Mutations in a minibinder against a type 11 methyltransferase

The binder covered a surface of strands and adjoining loops on a type 11 methyltransferase from Gammaproteobacteria, with aromatic and aliphatic side chains bordered by charged ones. All structures and binding outcomes were computed, and none was measured.

Target sequence: MISIARNKHPDVNFIHGDICEHQITDKYDFITAWDSIWHVPLNEQRNVITKIVEMLNPGGVFIFSFGGTDEQGEHTNSVMGPEVYYSTLGTHGFLQLFIELGCVIRHLEFDQYPELHTYLIVEQSSV

Starting binder sequence: MSEEEKLVEAFEDALQEMKEEMKEEEEDGDPERFFIIMFKLKPGGISDEVINQMRNIAKKLFRQ

Predicted complex (target, then binder):
């Protein structure tokens, strides 16, 4: 919904959307998906990542957070409220996929240690 | 304000608003899925300094 940010910055060209429904019709130079990719179904994770990389211009950057587990997995969490679905390819799985897609890994960090919250910065090859 | 400074400010404002939206969705039990923000830049790409600023902003906003 980020309508306040759009109204405040009308001369900044950015788009907010649901990646599962977004059609690849344009390319972007910076894409971010913070605390949202992990809600994608496990069997769609590779497709979503591939779609995002295809939306990057050469030299474009993708920054996102994920669950930094050793292996891929999925679970639901309902301890304090409604059931929420999570999934991840795991740290190795995401790294391997980005390398297969021709991206350069620029940064990887467990940014909330000791929790497994992790983020990656990747760059689309310059061609 | 330079174009890069405008971009960093817009990124921070958008992330802050998205963080509050995601918190409200968890409390209501109806989270919207797969939020993504995509930016177009003028030719010349995004500088390493801007990338570092953006990662530091994200880390600060989403630390517990």
């Amino acid at each position: 919904m980020i309508s306040i940010a759009r109204n405040k910055h009308p001369d900044v060209n950015f788009i907010h959307g649901d990646i599962c429904e977004h059609q690849i019709t344009d390319k972007y130079d910076f894409i971010t998906a913070w605390d949202s990719i992990w809600h994608v179904p496990l069997n769609e994770q590779r497709n979503v990542i591939t779609k995002i990389v295809e939306m990057l211009n050469p030299g474009g950057v993708f920054i996102f957070s994920f669950g930094g587990t050793d292996e891929q997995g999925e679970h639901t969490n309902s301890v304090m409220g409604p059931e929420v679905y999570y999934s991840t390819l795991g740290t190795h799985g995401f790294l391997q996929l980005f390398i297969e897609l021709g991206c350069v890994i620029r940064h990887l960090e467990f940014d909330q240690y000791p929790e497994l919250h992790t983020y990656l910065i990747v760059e689309q090859s310059s061609v | 304000m330079s174009e890069e400074e405008k971009l960093v400010e817009a990124f921070e404002d958008a992330l802050q608003e998205m963080k509050e939206e995601m918190k409200e969705e968890e409390e209501d039990g109806d989270p919207e899925r797969f939020f993504i923000i995509m930016f177009k830049l003028k030719p010349g790409g995004i500088s390493d300094e801007v990338i570092n600023q953006m990662r530091n902003i994200a880390k600060k906003l989403f630390r517990q």

The 64-residue binder had a strand between two helices, joined by loops. Each trial mutated the binder and compared it with the reference, the best design up to that point.

Trial 1 made Glu32Arg, at a loop residue with no lasting target contact. If tested, it was predicted to come out ahead of the starting design. Arginine lay against target His39 and Val84, probably thanks to its longer reach. This variant became the reference.

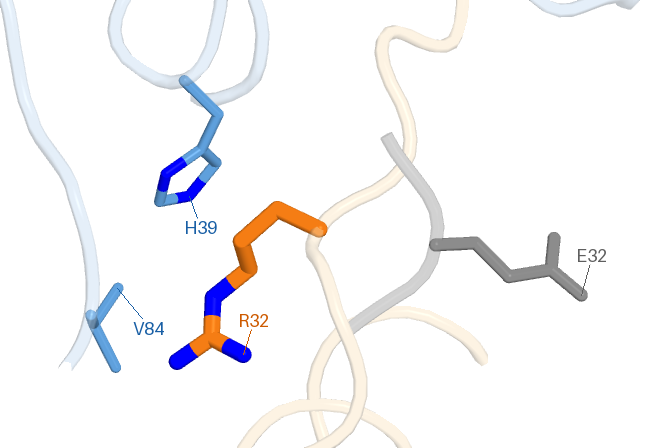
Glu32Arg near target His39 and Val84, with the old side chain gray, the new one orange and target residues blue. Throughout, dashed lines are the polar contacts of just the one model drawn; the discussion ignores those that don't recur across predictions.

Trial 2 made Met18Leu + Arg55Tyr. Met18, in the first helix, grazed target Ile2 and Trp34. Arg55, in the second, hydrogen-bonded to target His107 and Tyr119 and lay against Ile121. The computed verdict was poorer binding. Leu18 had no lasting contact and Tyr55 touched only Tyr119, so the lost hydrogen bonds may have contributed.

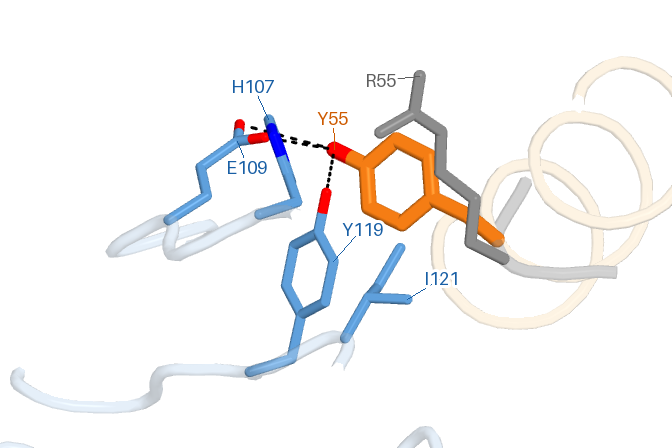
Arg55Tyr with target His107, Glu109, Tyr119 and Ile121.

Trial 3 made Phe34Tyr + Arg63Ile, both in loops. Phe34 contacted target Ile19, Cys20, His39 and Val40, while Arg63 touched target Gln112. As modeled, the pair appeared to impair binding. Tyr34 added a hydrogen bond to the His39 backbone, but Ile63 only brushed Asp111 and Gln112, a polar patch that plausibly suited arginine better. Neither mutation was isolated.

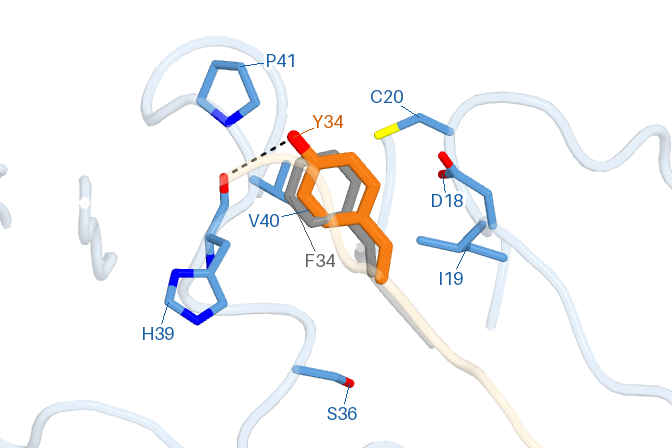
Phe34Tyr with target Asp18, Ile19, Cys20, His39 and Val40.

Trial 4 made Ile51Leu in the second helix, where isoleucine rested on target Val61 and Ile121. This variant was predicted to bind worse. Leucine retained only Ile121, suggesting that this hydrophobic site favored isoleucine's branching close to the backbone.

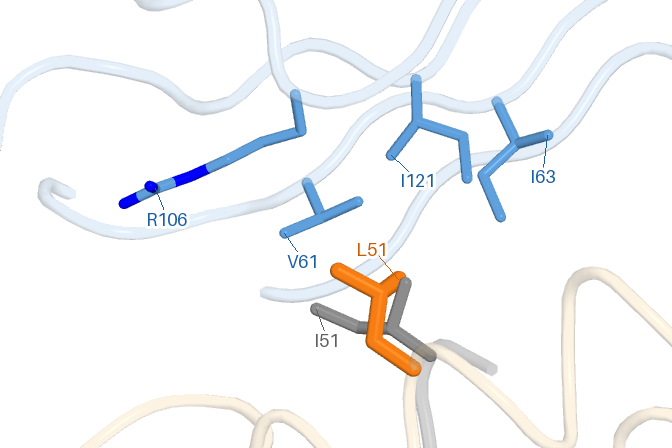
Ile51Leu with target Val61, Ile63, Arg106 and Ile121.

Trial 5 made Phe35Tyr + Ile36Leu in the strand. Phe35 lay against target His16, and Ile36 against target Ile19 and Ala33. Owing to this pair, the modeled complex strengthened. Tyr35 kept the same contacts, while Leu36 exchanged Ala33 for Ile52, perhaps a better hydrophobic fit, although the credit could not be divided. Both mutations entered the reference.

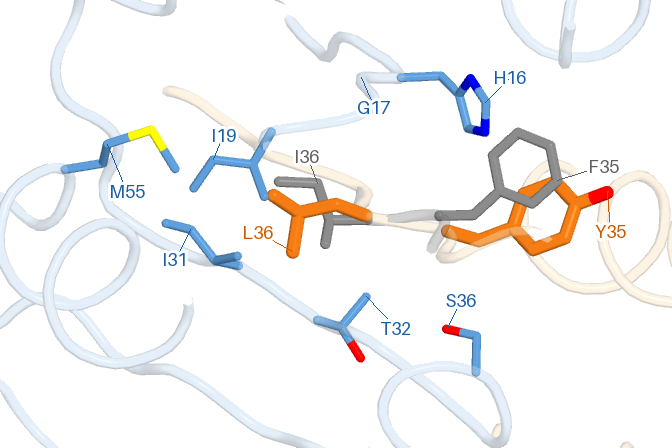
Phe35Tyr + Ile36Leu with target His16, Gly17, Ile19 and Ile31.

Trial 6 made Glu9Ser + Arg55Lys. Glu9, in the first helix, touched target His9, and Arg55 hydrogen-bonded to target His107 and Tyr119. Introducing the pair brought a predicted decline in binding. Ser9 hardly reached His9, and Lys55 lay against Tyr119 and Ile121 without the hydrogen bonds. Together with Arg55Tyr, this hinted that arginine's guanidinium group mattered, though both trials included another mutation.

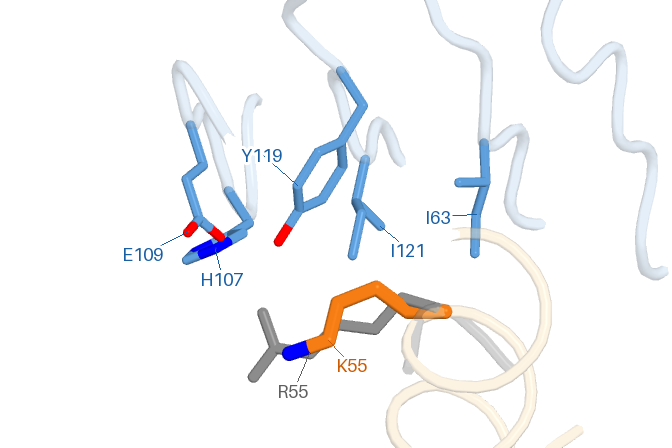
Arg55Lys with target His107, Glu109, Tyr119 and Ile121.

Trial 7 made Met38Asp in the strand, where methionine nestled among target Ile15, Ile24, Tyr28, Ile31 and Met55. The variant was expected to fall far behind the reference. Of that cluster, aspartate retained only Tyr28, and it sat close to target Asp29. Lost hydrophobic packing and charge repulsion were the likely causes.

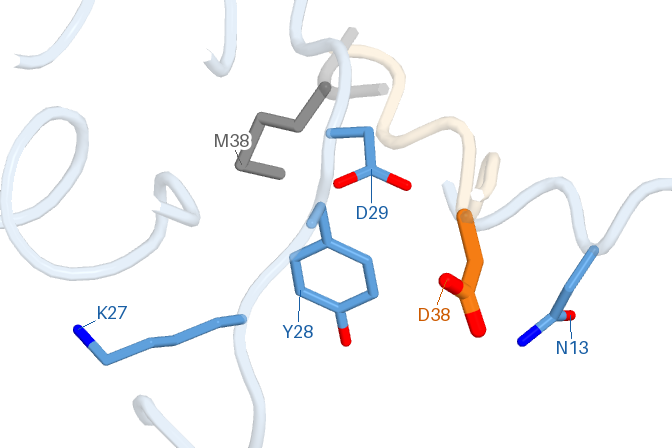
Met38Asp with target Asn13, Lys27, Tyr28 and Asp29, the old binder laid onto the new pose.

Trial 8 made Glu17Phe in the first helix. Glutamate touched target Ile2 and Ile4 and hydrogen-bonded to the backbone of Ser3, Ile4 and Ala5. The prediction was much poorer binding. Phenylalanine contacted Met1 and Ile2, but its ring could not replace those hydrogen bonds, which probably explained the loss.

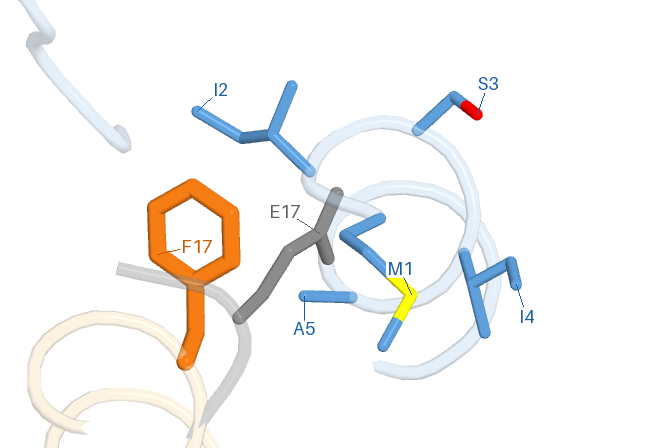
Glu17Phe with target Met1, Ile2, Ser3, Ile4 and Ala5.

Trial 9 made Met38Leu, again at the hydrophobic cluster around target Ile15, Tyr28 and Ile31. In the model, it appeared to impair binding. Leucine kept these contacts but lost Ile24 and Met55, and its backbone hydrogen bond moved from Ile15 to Asn13. The site seemed to need methionine's length and flexibility as well as its hydrophobicity.

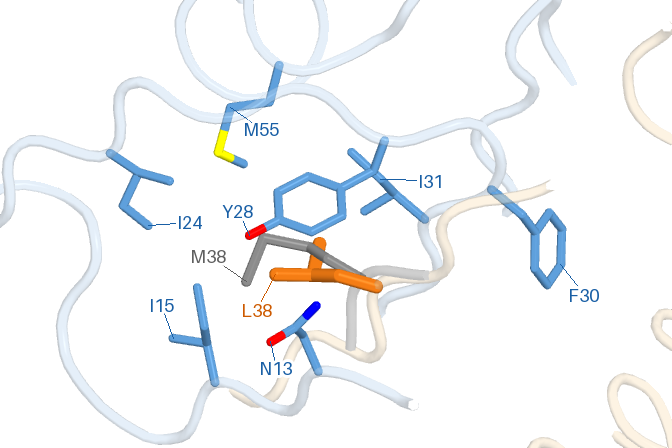
Met38Leu with target Ile15, Ile24, Tyr28, Ile31 and Met55.

Trial 10 made Ala58Glu + Phe62Met in the second helix. Both original residues touched target Trp34, and Phe62 also reached Asp35. This variant was predicted to bind about as well as the reference, which was retained. Glu58 gained a hydrogen bond to target Thr32 while Met62 lost Asp35, so the effects may have canceled.

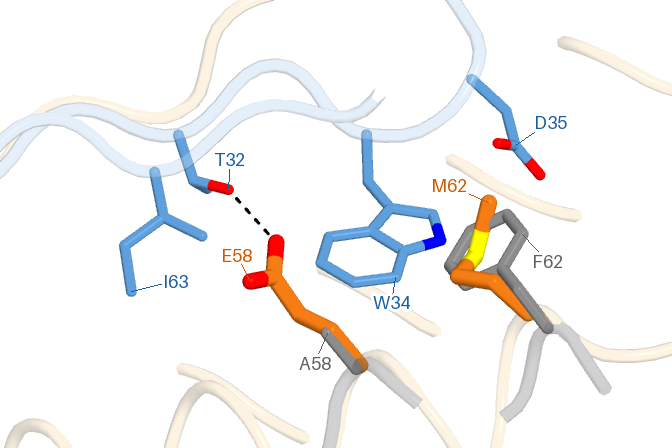
Ala58Glu + Phe62Met with target Thr32, Trp34, Asp35 and Ile63.

Trial 11 made Arg33Glu, at a loop residue that only skimmed target Ser36 and His39. With this charge reversal, the modeled complex weakened. Glutamate made no lasting contact. A negative charge may have been unfavorable there, but the contacts offered little explanation.

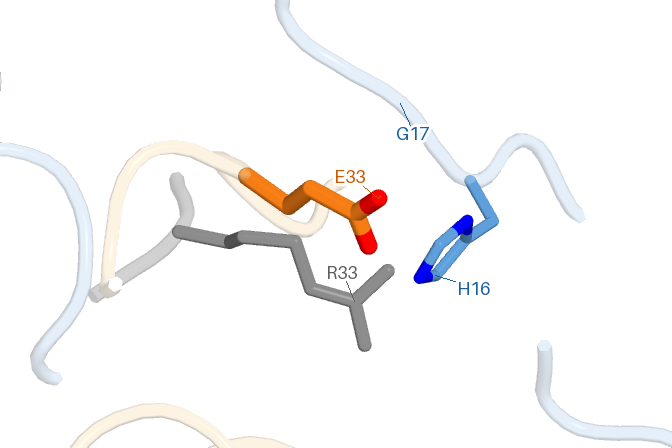
Arg33Glu with target His16 and Gly17.

Trial 12 made Lys40Ser just after the strand. Lysine formed a salt bridge with target Asp26, lay against Tyr28 and shared a backbone hydrogen bond with Asn13. The mutation produced a large predicted decline in binding. Serine retained only Tyr28, and nearby backbone bonds from binder Leu36 and Met38 also disappeared. The long, charged side chain probably helped anchor the strand.

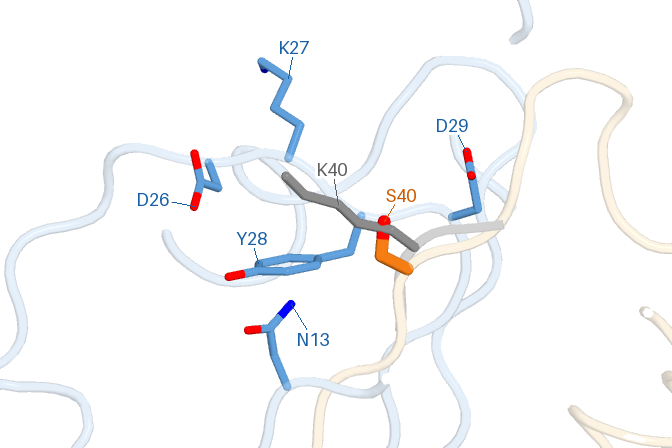
Lys40Ser with target Asn13, Asp26, Tyr28 and Asp29.

Trial 13 made Phe39Met + Ala58Tyr. Phe39, in the strand, contacted target Val12, Phe14 and Phe30, and Ala58 touched target Trp34. If tested, the pair was expected to finish far behind the reference. Met39 lost Phe14, while Tyr58 added Tyr119 and a hydrogen bond to Asp111. The bulky ring may have displaced the binder, but this trial could not separate the mutations.

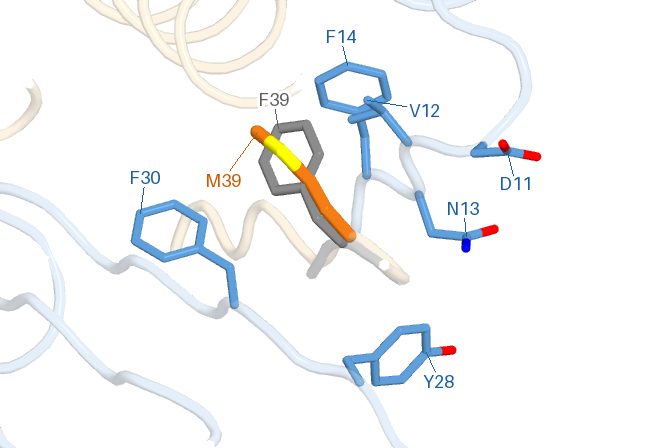
Phe39Met with target Val12, Phe14, Tyr28 and Phe30.

Trial 14 made Ala10Glu in the first helix, where alanine touched target His9, Val12 and Phe14. The computed result was greatly improved binding, and the variant became the reference. Glutamate kept His9 and Val12 but formed no salt bridge. The strand pairing shifted, with binder Leu36 now bonded to target Ile15 and Met38 to Asn13, while binder Ile37 gained Phe14. This rearrangement may have mattered more than glutamate's own contacts, which did not explain the gain.

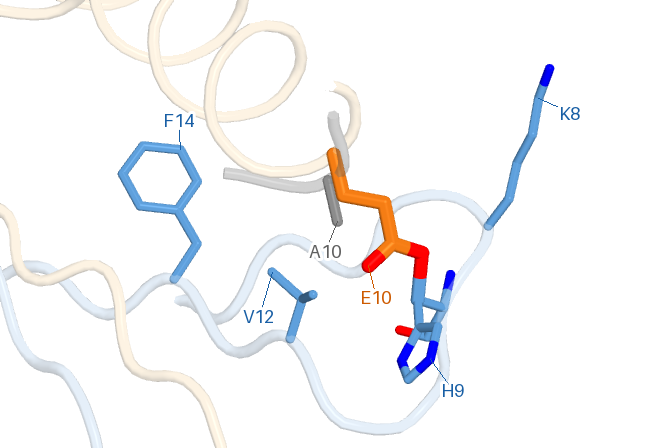
Ala10Glu with target Lys8, His9, Val12 and Phe14.

Trial 15 made Glu17Asn. In the new reference, Glu17 only grazed target Asn7 and Phe14. As modeled, the mutation appeared to impair binding. Asparagine had no lasting contact, and binder Leu36 lost target Ile19. Glutamate's charge or reach may have helped, as with Glu17Phe, but these faint contacts left the reason uncertain.

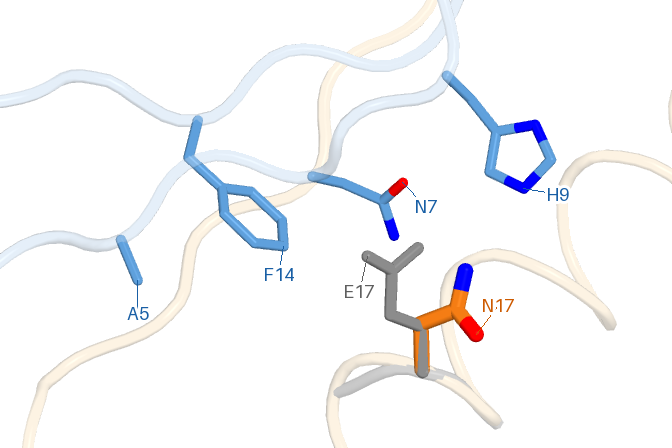
Glu17Asn with target Ala5, Asn7, His9 and Phe14.

Trial 16 made Met38Leu + Leu41Ala. Met38 contacted target Ile15, Tyr28, Ile31 and Met55, while Leu41, in the following loop, touched target Asp29 and hydrogen-bonded to it through the backbone. This variant was predicted to bind far worse. Ala41 preserved both interactions, whereas Leu38 again missed Met55. Given its earlier result alone, Met38Leu was the likelier cause.

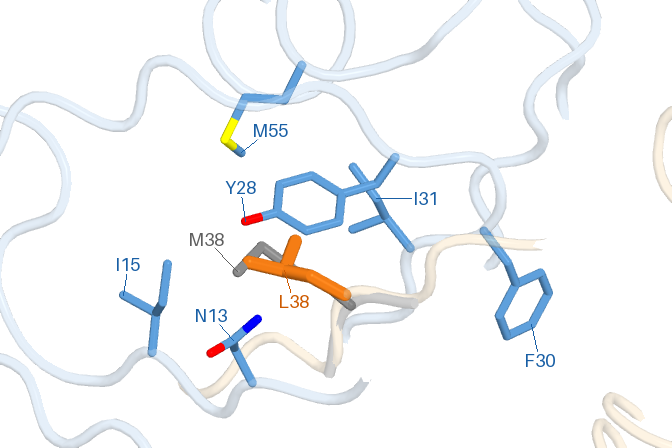
Met38Leu with target Ile15, Tyr28, Ile31 and Met55.

Trial 17 made Arg33Ser + Phe39Met. Arg33 brushed target Met1, His16, Ser36 and His39, and Phe39 now rested on target Val12 and Phe30. Owing to the pair, the computed complex strengthened, and both mutations were carried forward. Ser33 remained marginal and Met39 kept the same partners, so the contacts did not explain the gain. Methionine's tolerance here cast suspicion on Ala58Tyr in trial 13, although the reference had since changed.

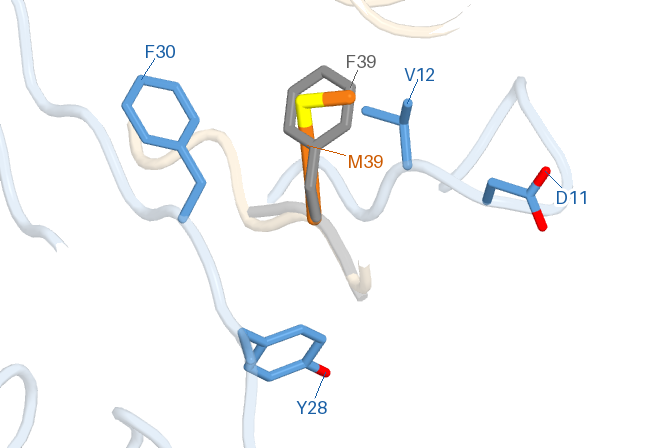
Phe39Met with target Asp11, Val12, Tyr28 and Phe30.

Trial 18 made Ile37Leu + Leu41Ala. Ile37, in the strand, contacted target Phe14 and Thr32, and Leu41 contacted target Asp29. The pair produced no appreciable shift in predicted binding, and the reference stood. Leu37 added Val12, and both positions kept their backbone hydrogen bonds, which may have mattered more than side-chain shape.

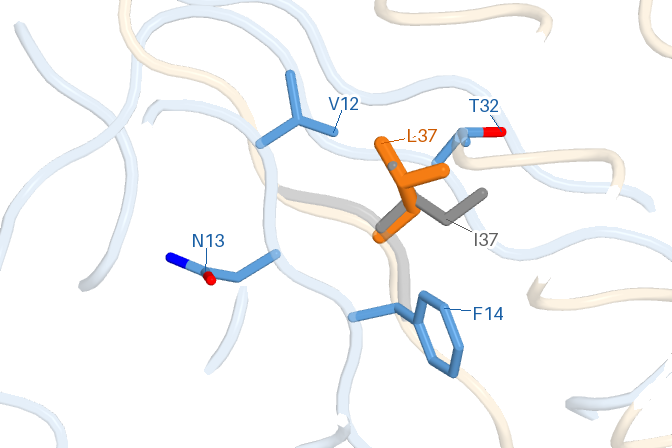
Ile37Leu with target Val12, Asn13, Phe14 and Thr32.

The best design came from trial 17 and carried Ala10Glu + Glu32Arg + Arg33Ser + Phe35Tyr + Ile36Leu + Phe39Met. It was predicted, with a confidently modeled interface, to bind far better than the starting design.

Final binder sequence: MSEEEKLVEEFEDALQEMKEEMKEEEEDGDPRSFYLIMMKLKPGGISDEVINQMRNIAKKLFRQ

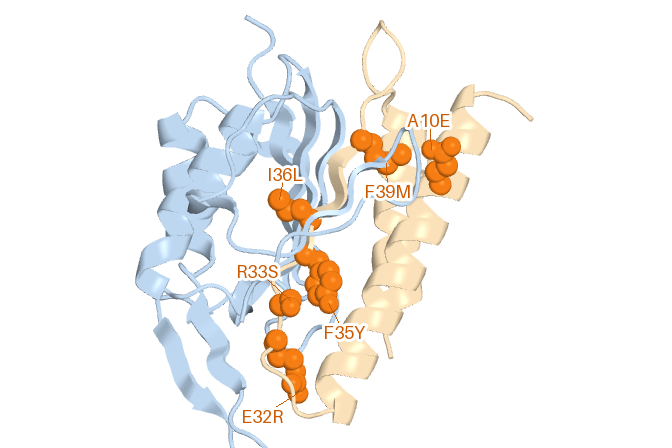
The final complex, with the target pale blue, the binder pale orange and side chains that differ from the start as orange spheres.

Overall, the predictions favored a binder strand that paired its backbone with target strands on both sides and presented hydrophobic side chains. Binder position 38 needed methionine, reaching target Met55, and position 40 a lysine to meet target Asp26. Tyr35 and Leu36 were favored together, while position 37 accepted isoleucine or leucine and position 39 phenylalanine or methionine. In the second helix, Ile51 suited target Val61 and Ile121, and Arg55 appeared to suit target Tyr119. Arg32 was favored beside target His39 and Val84, as were glutamates at binder positions 10 and 17. Glu17 ended in a salt bridge with target Lys8, whereas Glu10 lay near the like-charged Asp11 and its benefit seemed indirect.

The predictions argued against aspartate or leucine at binder position 38, serine at 40, phenylalanine or asparagine at 17, glutamate at 33 and leucine at 51. Replacing Arg55 or placing tyrosine at 58 also looked unfavorable, though that evidence came only from paired mutations.